The target was the CIDE-N domain of the human lipid transferase CIDEB, a protein associated with lipid droplets. The binding site spanned helices, strands and loops, and mixed hydrophobic side chains with many acidic ones.

Target sequence: PQRPFRVCDHKRTIRKGLTAATRQELLAKALETLLLNGVLTLVLEEDGTAVDSEDFFQLLEDDTCLMVLQSGQSWSP

Starting antibody Fv: VH: EVQLVQSGAEVKKPGESLKISCKGSGYTFTHQLIGWVRQMPGKGLEWMGIIDLYNSKTRYSPSFQGQVTISADKSITTAYLQWSSLKASDTAMYYCARTDPSPRTFYWGQGTLVTVSS VL: DIVMTQTPLSSPVTLGQPASISCRSSQSVVNDYGYTRLSWLQQRPGQPPRLLIYDVSNRASGVPDRFSGSGAGTDFTLKISRVEAEDVGVYYCMQTLNLLPTFGGGTKVEIK

Predicted complex (target, then binder):
């Protein structure tokens, strides 16, 4: 089932509400919606915790704030 | 630094309930996972399930789904493993372990021996 | 489930000699970042497990440098360059790619 998330870029200047059933679907939508390129990585916006498994993605609550990172970008507070 | 202290050994009869605990030190504001591991006498290690202390959500190994309940009280940084009706085959050493969602480090409790016999 | 297969089941070794333990995963354990999520644990007699190696080859804090890990693909090896008396115990490989890890069956290292 599709679940809602809030997704931002690494500078937190663009934010979008996205729904996804899987981690891969979320990343695909973020790539399109945020007009990004390449392979994206996913972290929690709050503390930079990596979301690098489907299992952990499924444990996240609805409306969790996520950040996507392009190559060379890092989370910062 | 990080310490996990488990509740003491238990001697029980089949059909009795049991709840054992795993208390971590410190206060958590981040996602940290507590997992439970069974080691039957003379056997290897097997993961039973995990709980995320941040949101209390759980994942169970398929062979343990419905057999035990994992829960937490995050106000005291404690995870629990619970049986509603013990079987003799539940006799084992039970360890808790703490890690991150992208695991690199593991902190292990001292173990809780559970003996179930008539 | 990702099945982890260890060999040998038992490794009797003369004190001071090397030991080598193999672990094979049934499928890739590489995450999206390119990290290979393969760890090694040591369980001394009567003690809880202890992390030795994470991400194939990184020694955990306090682990002596006689322990080393290597591997690629689905084949991994733990080596002890010179076995000491304190190294007696059971060694497990463990994949942590998924939120629920899985263990290998264990390899008992003992002094002959």
């Amino acid at each position: 089932p599709q679940r809602p998330f809030r997704v931002c870029d690494h500078k937190r200047t663009i934010r979008k509400g996205l729904t996804a059933a899987t981690r891969q679907e979320l990343l695909a939508k973020a790539l399109e919606t945020l007009l990004l390129n390449g392979v994206l990585t996913l972290v929690l916006e709050e503390d930079g915790t990596a979301v690098d498994s489907e299992d952990f993605f499924q444990l996240l609550e609805d409306d969790t704030c996520l950040m996507v990172l392009q190559s060379g970008q890092s989370w910062s507070p | 630094e990080v310490q996990l202290v488990q509740s003491g050994a238990e001697v029980k009869k089949p059909g009795e309930s049991l709840k054992i605990s795993c208390k971590g030190s410190g206060y958590t504001f981040t996602h940290q996972l507590i997992g439970w591991v069974r080691q039957m006498p003379g056997k290897g290690l097997e993961w039973m399930g995990i709980i995320d202390l941040y949101n209390s959500k759980t994942r169970y190994s398929p062979s343990f789904q419905g057999q035990v309940t994992i829960s937490a009280d995050k106000s005291i940084t404690t995870a629990y493993l619970q049986w509603s009706s013990l079987k003799a085959s539940d006799t084992a050493m039970y360890y808790c372990a703490r890690t991150d969602p992208s695991p690199r480090t593991f902190y292990w409790g001292q173990g809780t021996l559970v003996t179930v016999s008539s | 489930d990702i099945v982890m297969t260890q060999t040998p089941l038992s490794s009797p070794v003369t004190l001071g000699q090397p030991a080598s333990i193999s672990c094979r995963s049934s499928q890739s354990v590489v995450n999206d970042y390119g990290y290979t999520r393969l760890s090694w644990l040591q369980q001394r007699p009567g003690q809880p497990p202890r992390l030795l190696i994470y991400d194939v080859s990184n020694r955990a804090s306090g682990v002596p440098d006689r322990f080393s890990g290597s591997g690629a693909g689905t084949d991994f090896t733990l080596k002890i360059s010179r076995v000491e008396a304190e190294d007696v115990g059971v060694y497990y490989c463990m994949q942590t790619l998924n939120l629920l890890p899985t263990f290998g069956g264990g390899t008992k290292v003992e002094i002959k």

All structures and outcomes here were computed rather than measured, and real binding may differ. Numbering runs sequentially along each chain; antibody residues are marked VH or VL, and unmarked residues belong to the target. Each step was made on the current lead, the best design up to that point, and compared with it.

Step 1, VH F29K in CDR-H1, was predicted to be advantageous. The phenylalanine had made no lasting contact with the target, whereas the lysine lay against Asp47 and hydrogen-bonded to its backbone. A flexible, positive side chain plausibly suited this acidic loop, although VH Tyr54 lost its hydrogen bond to Glu46. This variant became the current lead.

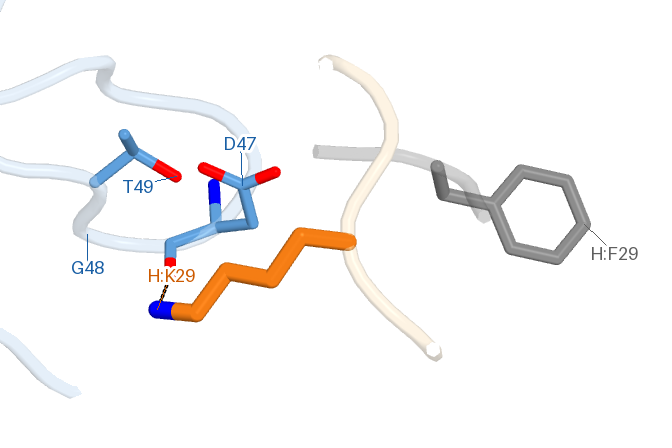
VH F29K beside Asp47, Gly48 and Thr49, with the old binder laid onto the new pose, the old side chain in gray, the new one in orange and target residues in blue. Dashes in these pictures mark polar contacts in a single prediction; the text follows the consensus of the predictions, so the two can differ.

Step 2 combined VH T30R/VL D32Y, in CDR-H1 and CDR-L1, and predicted affinity was probably lower. The arginine replaced threonine's hydrogen bond to Glu46 with a salt bridge. The tyrosine rested on Arg23, Leu27, Val39 and Leu40, but gave up aspartate's salt bridge to Arg23 and hydrogen bond to Gln24. The added bulk may not have repaid those losses, though neither mutation could be blamed alone. Both were dropped.

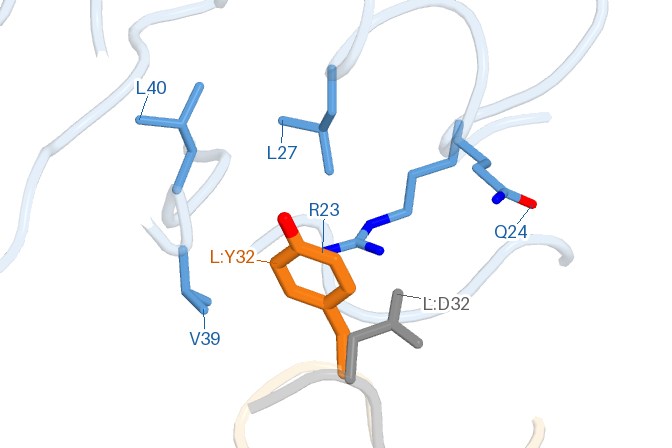
VL D32Y among Arg23, Gln24, Leu27, Val39 and Leu40.

In step 3, VH K29F/N55Y was predicted to be severely damaging. It removed the lysine that had engaged Asp47, along with a CDR-H2 asparagine that had hydrogen-bonded to the Leu59 backbone and touched Glu61. The complex could not be modelled reliably, so the contacts of the new aromatic rings remained unknown. The current lead was kept.

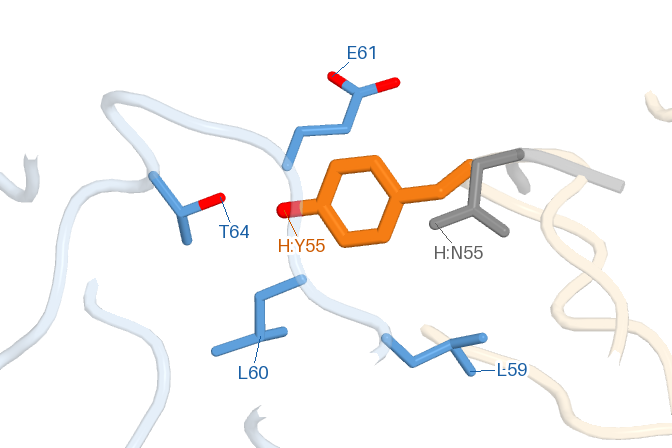
VH N55Y with Leu59, Leu60, Glu61 and Thr64.

Step 4 placed VH P101G in CDR-H3, and predicted affinity fell. Proline had sat against Phe56, while glycine only grazed Asp52, and VH His31 also lost contact with Phe56. Proline offers a nonpolar ring and restrains the backbone, so its removal probably cost both packing and loop shape. It was retained.

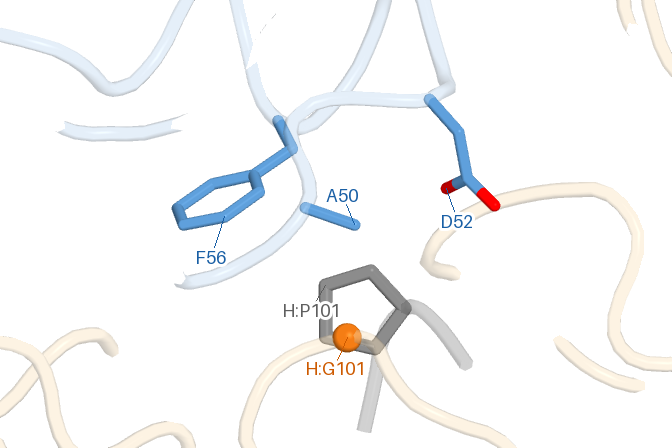
VH P101G near Ala50, Asp52 and Phe56.

VH T30I/VL D32S, in step 5, was predicted to be tolerated, with no clear gain. Isoleucine lost threonine's hydrogen bond to Glu46, but lay against Glu46 and Asp47 and kept the bond from its own backbone to Asp47. Serine held Arg23 through a hydrogen bond in place of a salt bridge. Both positions stayed engaged in altered ways, and the current lead stood.

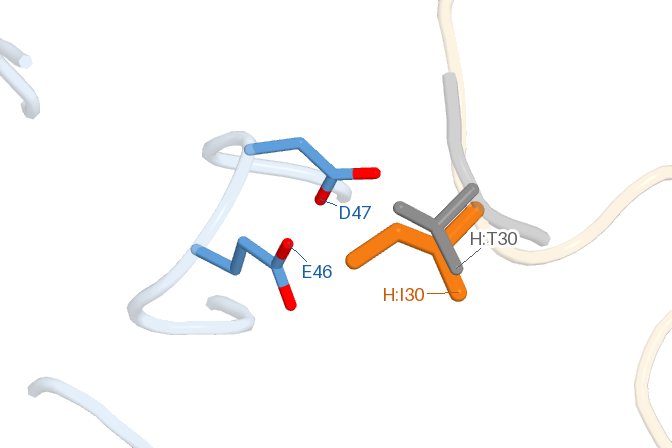
VH T30I next to Glu46 and Asp47.

Step 6, VL N98H in CDR-L3, left predicted affinity about the same. Asparagine and histidine alike only brushed Asp55, so little was exchanged locally. Some contacts disappeared elsewhere, including that of VL Leu99 with Phe56, without evident cost. The mutation was not adopted.

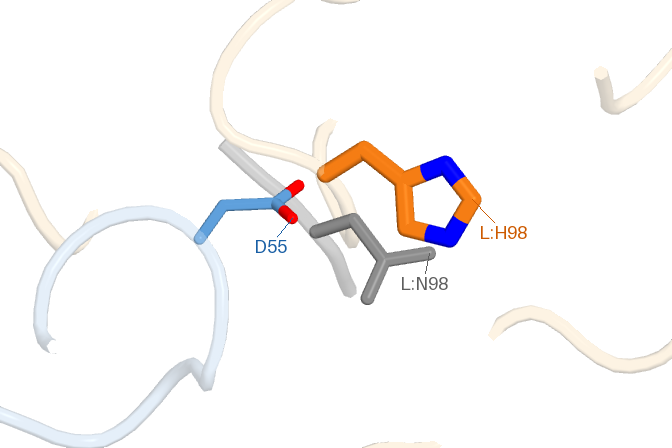
VL N98H beside Asp55.

Step 7 tested VL D32S alone, and it was predicted to be harmless. The salt bridge to Arg23 and hydrogen bond to Gln24 again gave way to a hydrogen bond to Arg23, while VL Tyr33 settled against that arginine. A small polar residue apparently served as well as a charged one here, but with no gain the aspartate stayed.

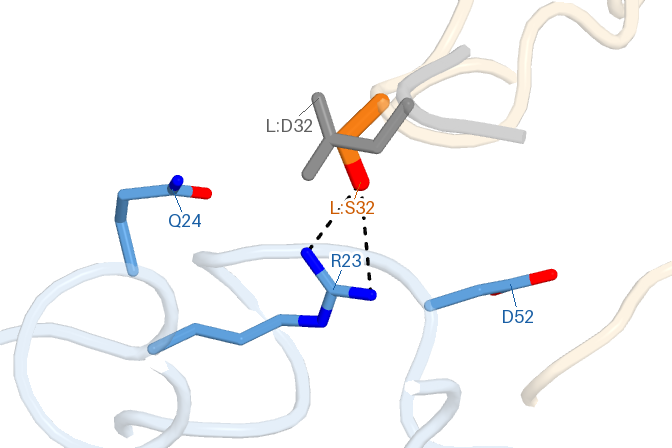
VL D32S with Arg23, Gln24 and Asp52.

With VH D52Y in CDR-H2, step 8 gave much higher predicted affinity. The aspartate had scarcely reached Phe56, whereas the tyrosine packed against both Phe56 and Leu59 on a target helix. A carboxylate is costly to bury beside nonpolar groups, and an aromatic ring can cover them, which likely explains the gain. CDR-H1 also changed its hold: VH His31 gained contacts with Glu46 and Thr49, while VH Lys29 and VH Thr30 lost contacts with Asp47. The current lead now carried VH F29K/D52Y.

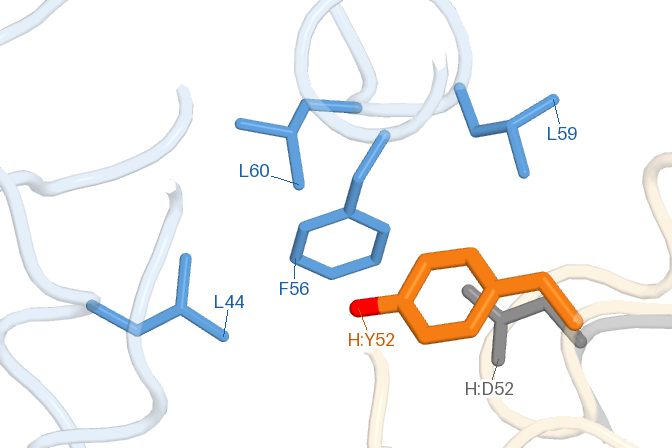
VH D52Y with Leu44, Phe56, Leu59 and Leu60.

Step 9, VH T58K/VL N31D in CDR-H2 and CDR-L1, was predicted to be harmful. The threonine had only skimmed Leu59, and the lysine found no steady partner. The new aspartate put a negative charge near Asp52, where the neutral asparagine had made light contact, and VH Ser102 lost its hydrogen bond to that residue. Repulsion was a plausible cause, though this pair could not establish it. Neither mutation was kept.

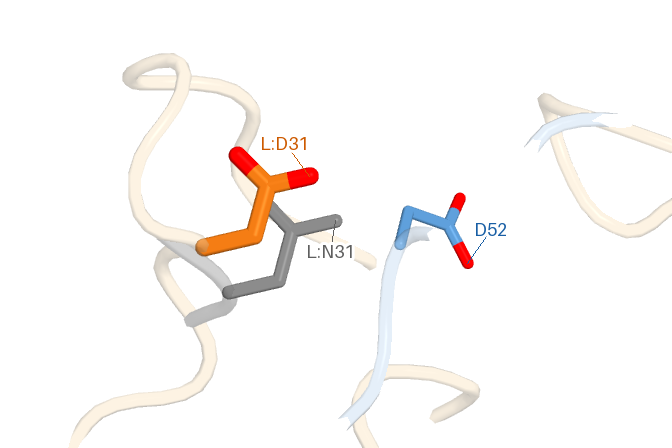
VL N31D near Asp52 of the target.

In step 10, VH Y52L/VL N31R lowered predicted affinity. Leucine still touched Phe56 and Leu59, and arginine added a salt bridge to Asp52 and a hydrogen bond to its backbone, so the local contacts did not explain the decline. Leucine may have covered the helix less fully than tyrosine, or the loss of the VH His31 contacts with Glu46 and Thr49 may have mattered. The pair was discarded.

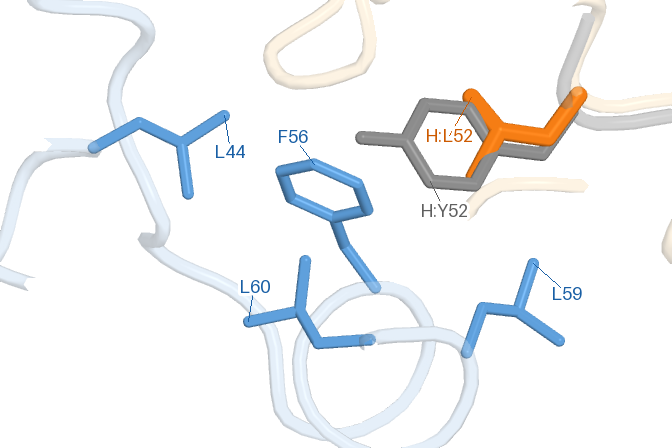
VH Y52L among Leu44, Phe56, Leu59 and Leu60.

Step 11, VH D100N in CDR-H3, was predicted to be neutral. Neither side chain made steady contact with the target, and gains around Glu46 and Asp47 came with losses at Thr49 and Asp52. Removing a negative charge away from the contact surface brought no evident benefit, even against an acidic site, and the current lead was unchanged.

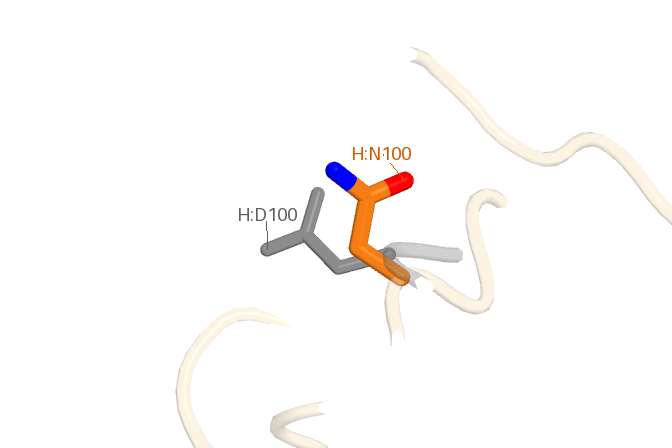
VH D100N, with no target residue close enough to be drawn.

Step 12 introduced VH T58K/VL Y33D, which was predicted to be slightly helpful. The lysine again had no steady partner. In CDR-L1, the tyrosine had spread over Arg23, Val39, Leu40, Thr41 and Asp52; the aspartate covered less but formed a salt bridge with Arg23, despite lying near the like charge of Asp52. VL Asn31 also gained a hydrogen bond to the Asp52 backbone. These polar gains may have narrowly outweighed the lost packing, although neither mutation was tested alone. Both entered the current lead.

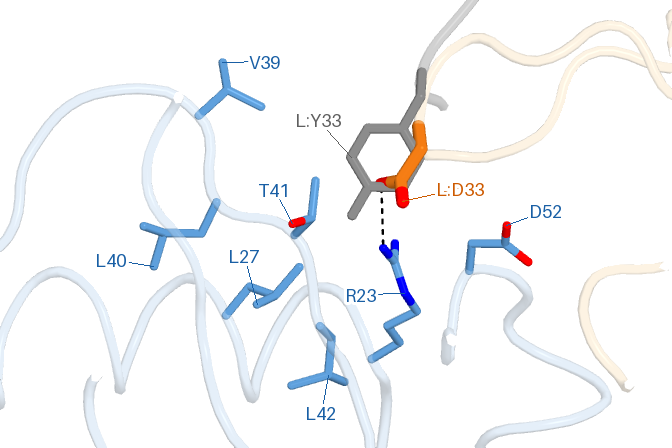
VL Y33D with Arg23, Val39, Leu40, Thr41 and Asp52.

VH S102L in CDR-H3, tried in step 13, was predicted to be damaging. Serine had hydrogen-bonded to Asp52, whereas leucine, lacking a polar group, leaned on Ala50. VH Pro101 also lost Phe56, and VL Asn31 lost its bond to the Asp52 backbone, suggesting that the larger side chain disturbed its surroundings. The serine stayed.

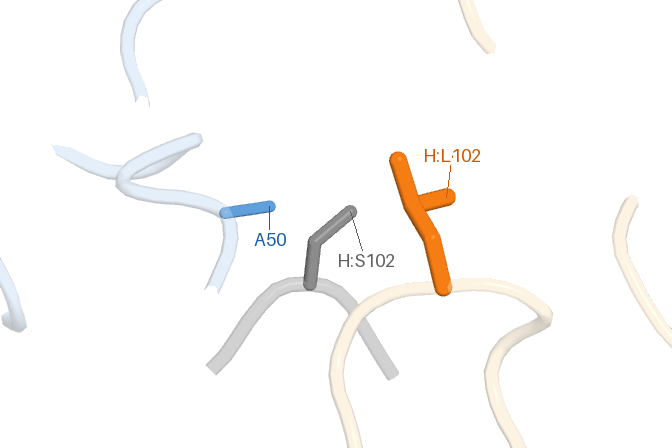
VH S102L beside Ala50, with the old binder laid onto the new pose.

Step 14 made VL N31D by itself, and predicted affinity was far lower. In the current lead, this asparagine hydrogen-bonded to both the side chain and backbone of Asp52. Aspartate has nearly the same shape, but its charged side chain cannot donate those bonds and here faced another negative charge. This isolated result supported the repulsion suspected in step 9, and the mutation was rejected.

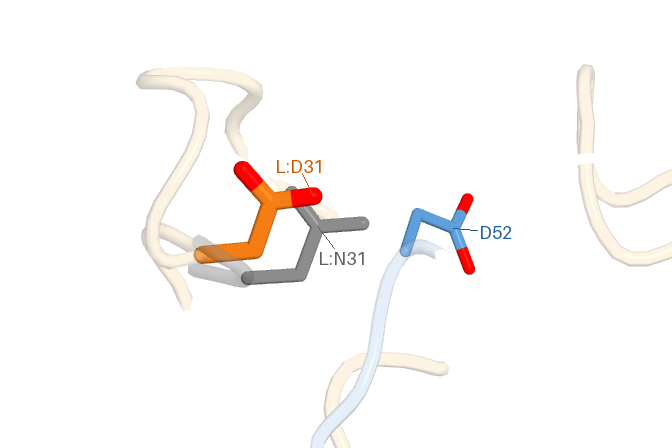
VL N31D alongside Asp52 of the target.

Step 15, VH L53I/P101G, was predicted to be harmful. Neither leucine nor isoleucine engaged the target from CDR-H2. Glycine reduced proline's packing on Thr49 and Phe56 to glancing contacts with Thr49, Ala50 and Asp52, and VL Asp33 lost its salt bridge to Arg23. Given step 4, the glycine was the likelier cause, and both mutations were set aside.

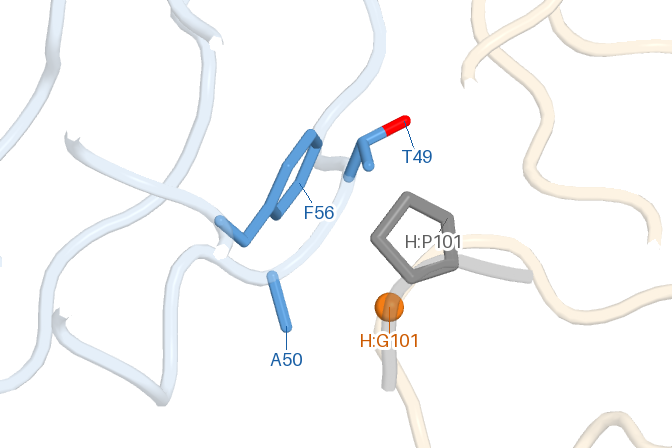
VH P101G with Thr49, Ala50 and Phe56.

For VH P101F/VL N98R in step 16, predicted affinity was lower. Phenylalanine kept proline's contacts with Thr49 and Phe56 and reached Leu59, while arginine turned a faint contact with Asp55 into a salt bridge. However, VH Tyr52 lost Phe56, and VH His31 lost its contacts with Glu46 and Thr49. The larger residues may have won their contacts by displacing useful neighbours. The current lead was retained.

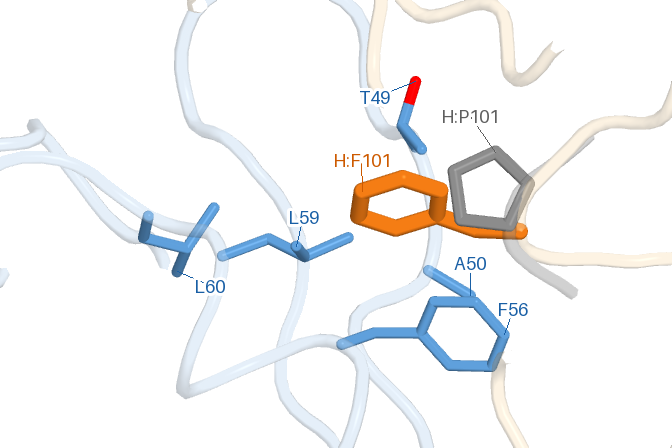
VH P101F among Thr49, Ala50, Phe56, Leu59 and Leu60.

Step 17, VH Y52F/N55Y in CDR-H2, was predicted to be highly damaging. Phenylalanine preserved the packing on Phe56 and Leu59. The new tyrosine touched Leu60 and Glu61 and hydrogen-bonded to Thr64, but asparagine's bond to the Leu59 backbone was gone. Both variants containing VH N55Y fared very poorly, which suggested that this bond mattered, although the mutation was never isolated. The pair was not kept.

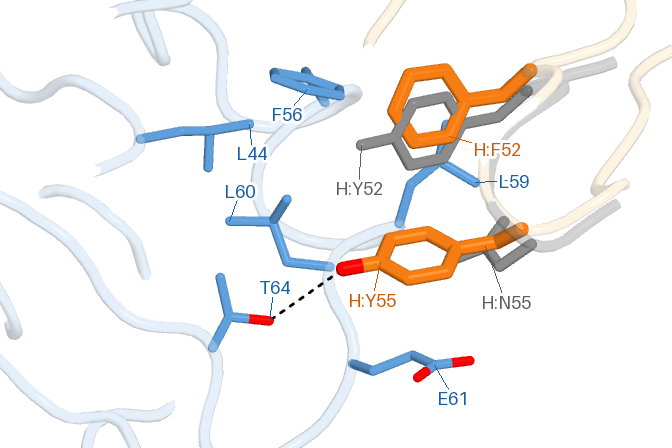
VH Y52F/N55Y with Phe56, Leu59, Leu60, Glu61 and Thr64.

Step 18 paired VH T99V/VL P101G, in CDR-H3 and CDR-L3, and was predicted to be advantageous. This proline was distinct from the VH proline mutated earlier. Neither position made steady target contact before or after, so direct contacts did not explain the gain. The loops may have settled differently: VH Leu33 gained Phe56 and VH Tyr52 gained Leu60, while VH Ser102 lost its bond to Asp52. Both mutations were carried forward, their separate contributions unknown.

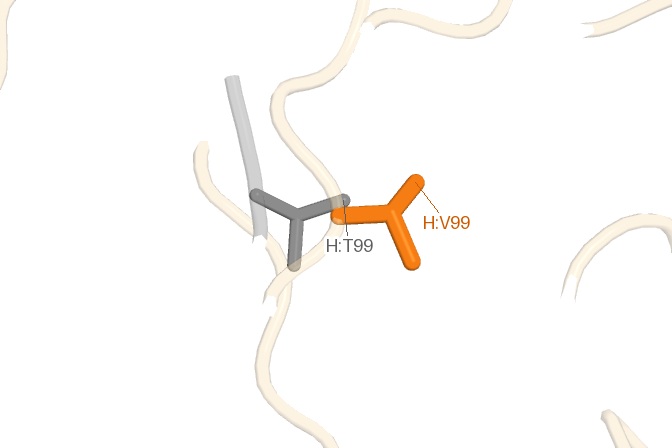
VH T99V, with no target residue near enough to be shown.

The best design overall came from step 18 and carried VH F29K/D52Y/T58K/T99V with VL Y33D/P101G. Its predicted affinity was far higher than that of the starting antibody, and its interface was modelled with confidence.

Final antibody Fv: VH: EVQLVQSGAEVKKPGESLKISCKGSGYTKTHQLIGWVRQMPGKGLEWMGIIYLYNSKKRYSPSFQGQVTISADKSITTAYLQWSSLKASDTAMYYCARVDPSPRTFYWGQGTLVTVSS VL: DIVMTQTPLSSPVTLGQPASISCRSSQSVVNDDGYTRLSWLQQRPGQPPRLLIYDVSNRASGVPDRFSGSGAGTDFTLKISRVEAEDVGVYYCMQTLNLLGTFGGGTKVEIK

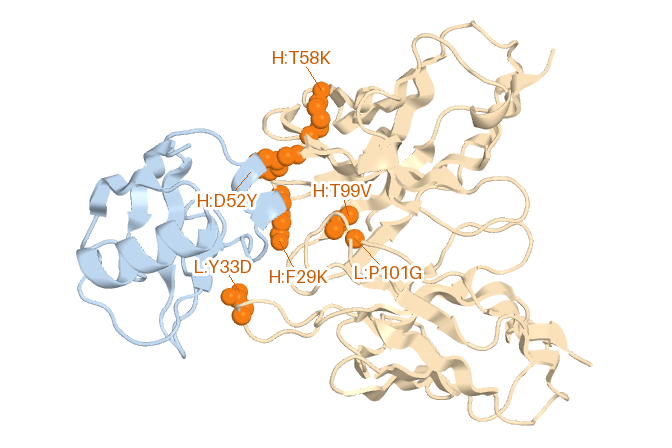
The whole final complex, with the target in pale blue, the antibody in pale orange and side chains that differ from the start as orange spheres.

Overall, the predictions favored a binder that covered Phe56 and Leu59 with well-fitted nonpolar surface. Tyrosine at VH 52 gave the largest gain, and proline at VH 101 fared better than glycine or the variant carrying phenylalanine. VH Leu33 and VL Leu99 added to the packing on Phe56. At the edges of this patch, the favored design kept VH Asn55 bonded to the Leu59 backbone, VH His31 against Leu44 and Glu46, and the CDR-L3 backbone bonded to Asp55. Lysine at VH 29 was helpful when introduced, although its contact with Asp47 did not persist.

Around Asp52, the predictions favored hydrogen-bond donors and positive partners: asparagine at VL 31, with salt bridges from VL Arg37 and VH Arg104. Nearby, serine was preferred to leucine at VH 102. Arg23 was suited by small acidic or polar residues, namely aspartate or serine at VL 32 and aspartate at VL 33. The changes to avoid were a negative charge at VL 31, glycine at VH 101, probably tyrosine at VH 55, and larger side chains that added contacts of their own while their neighbours lost hold.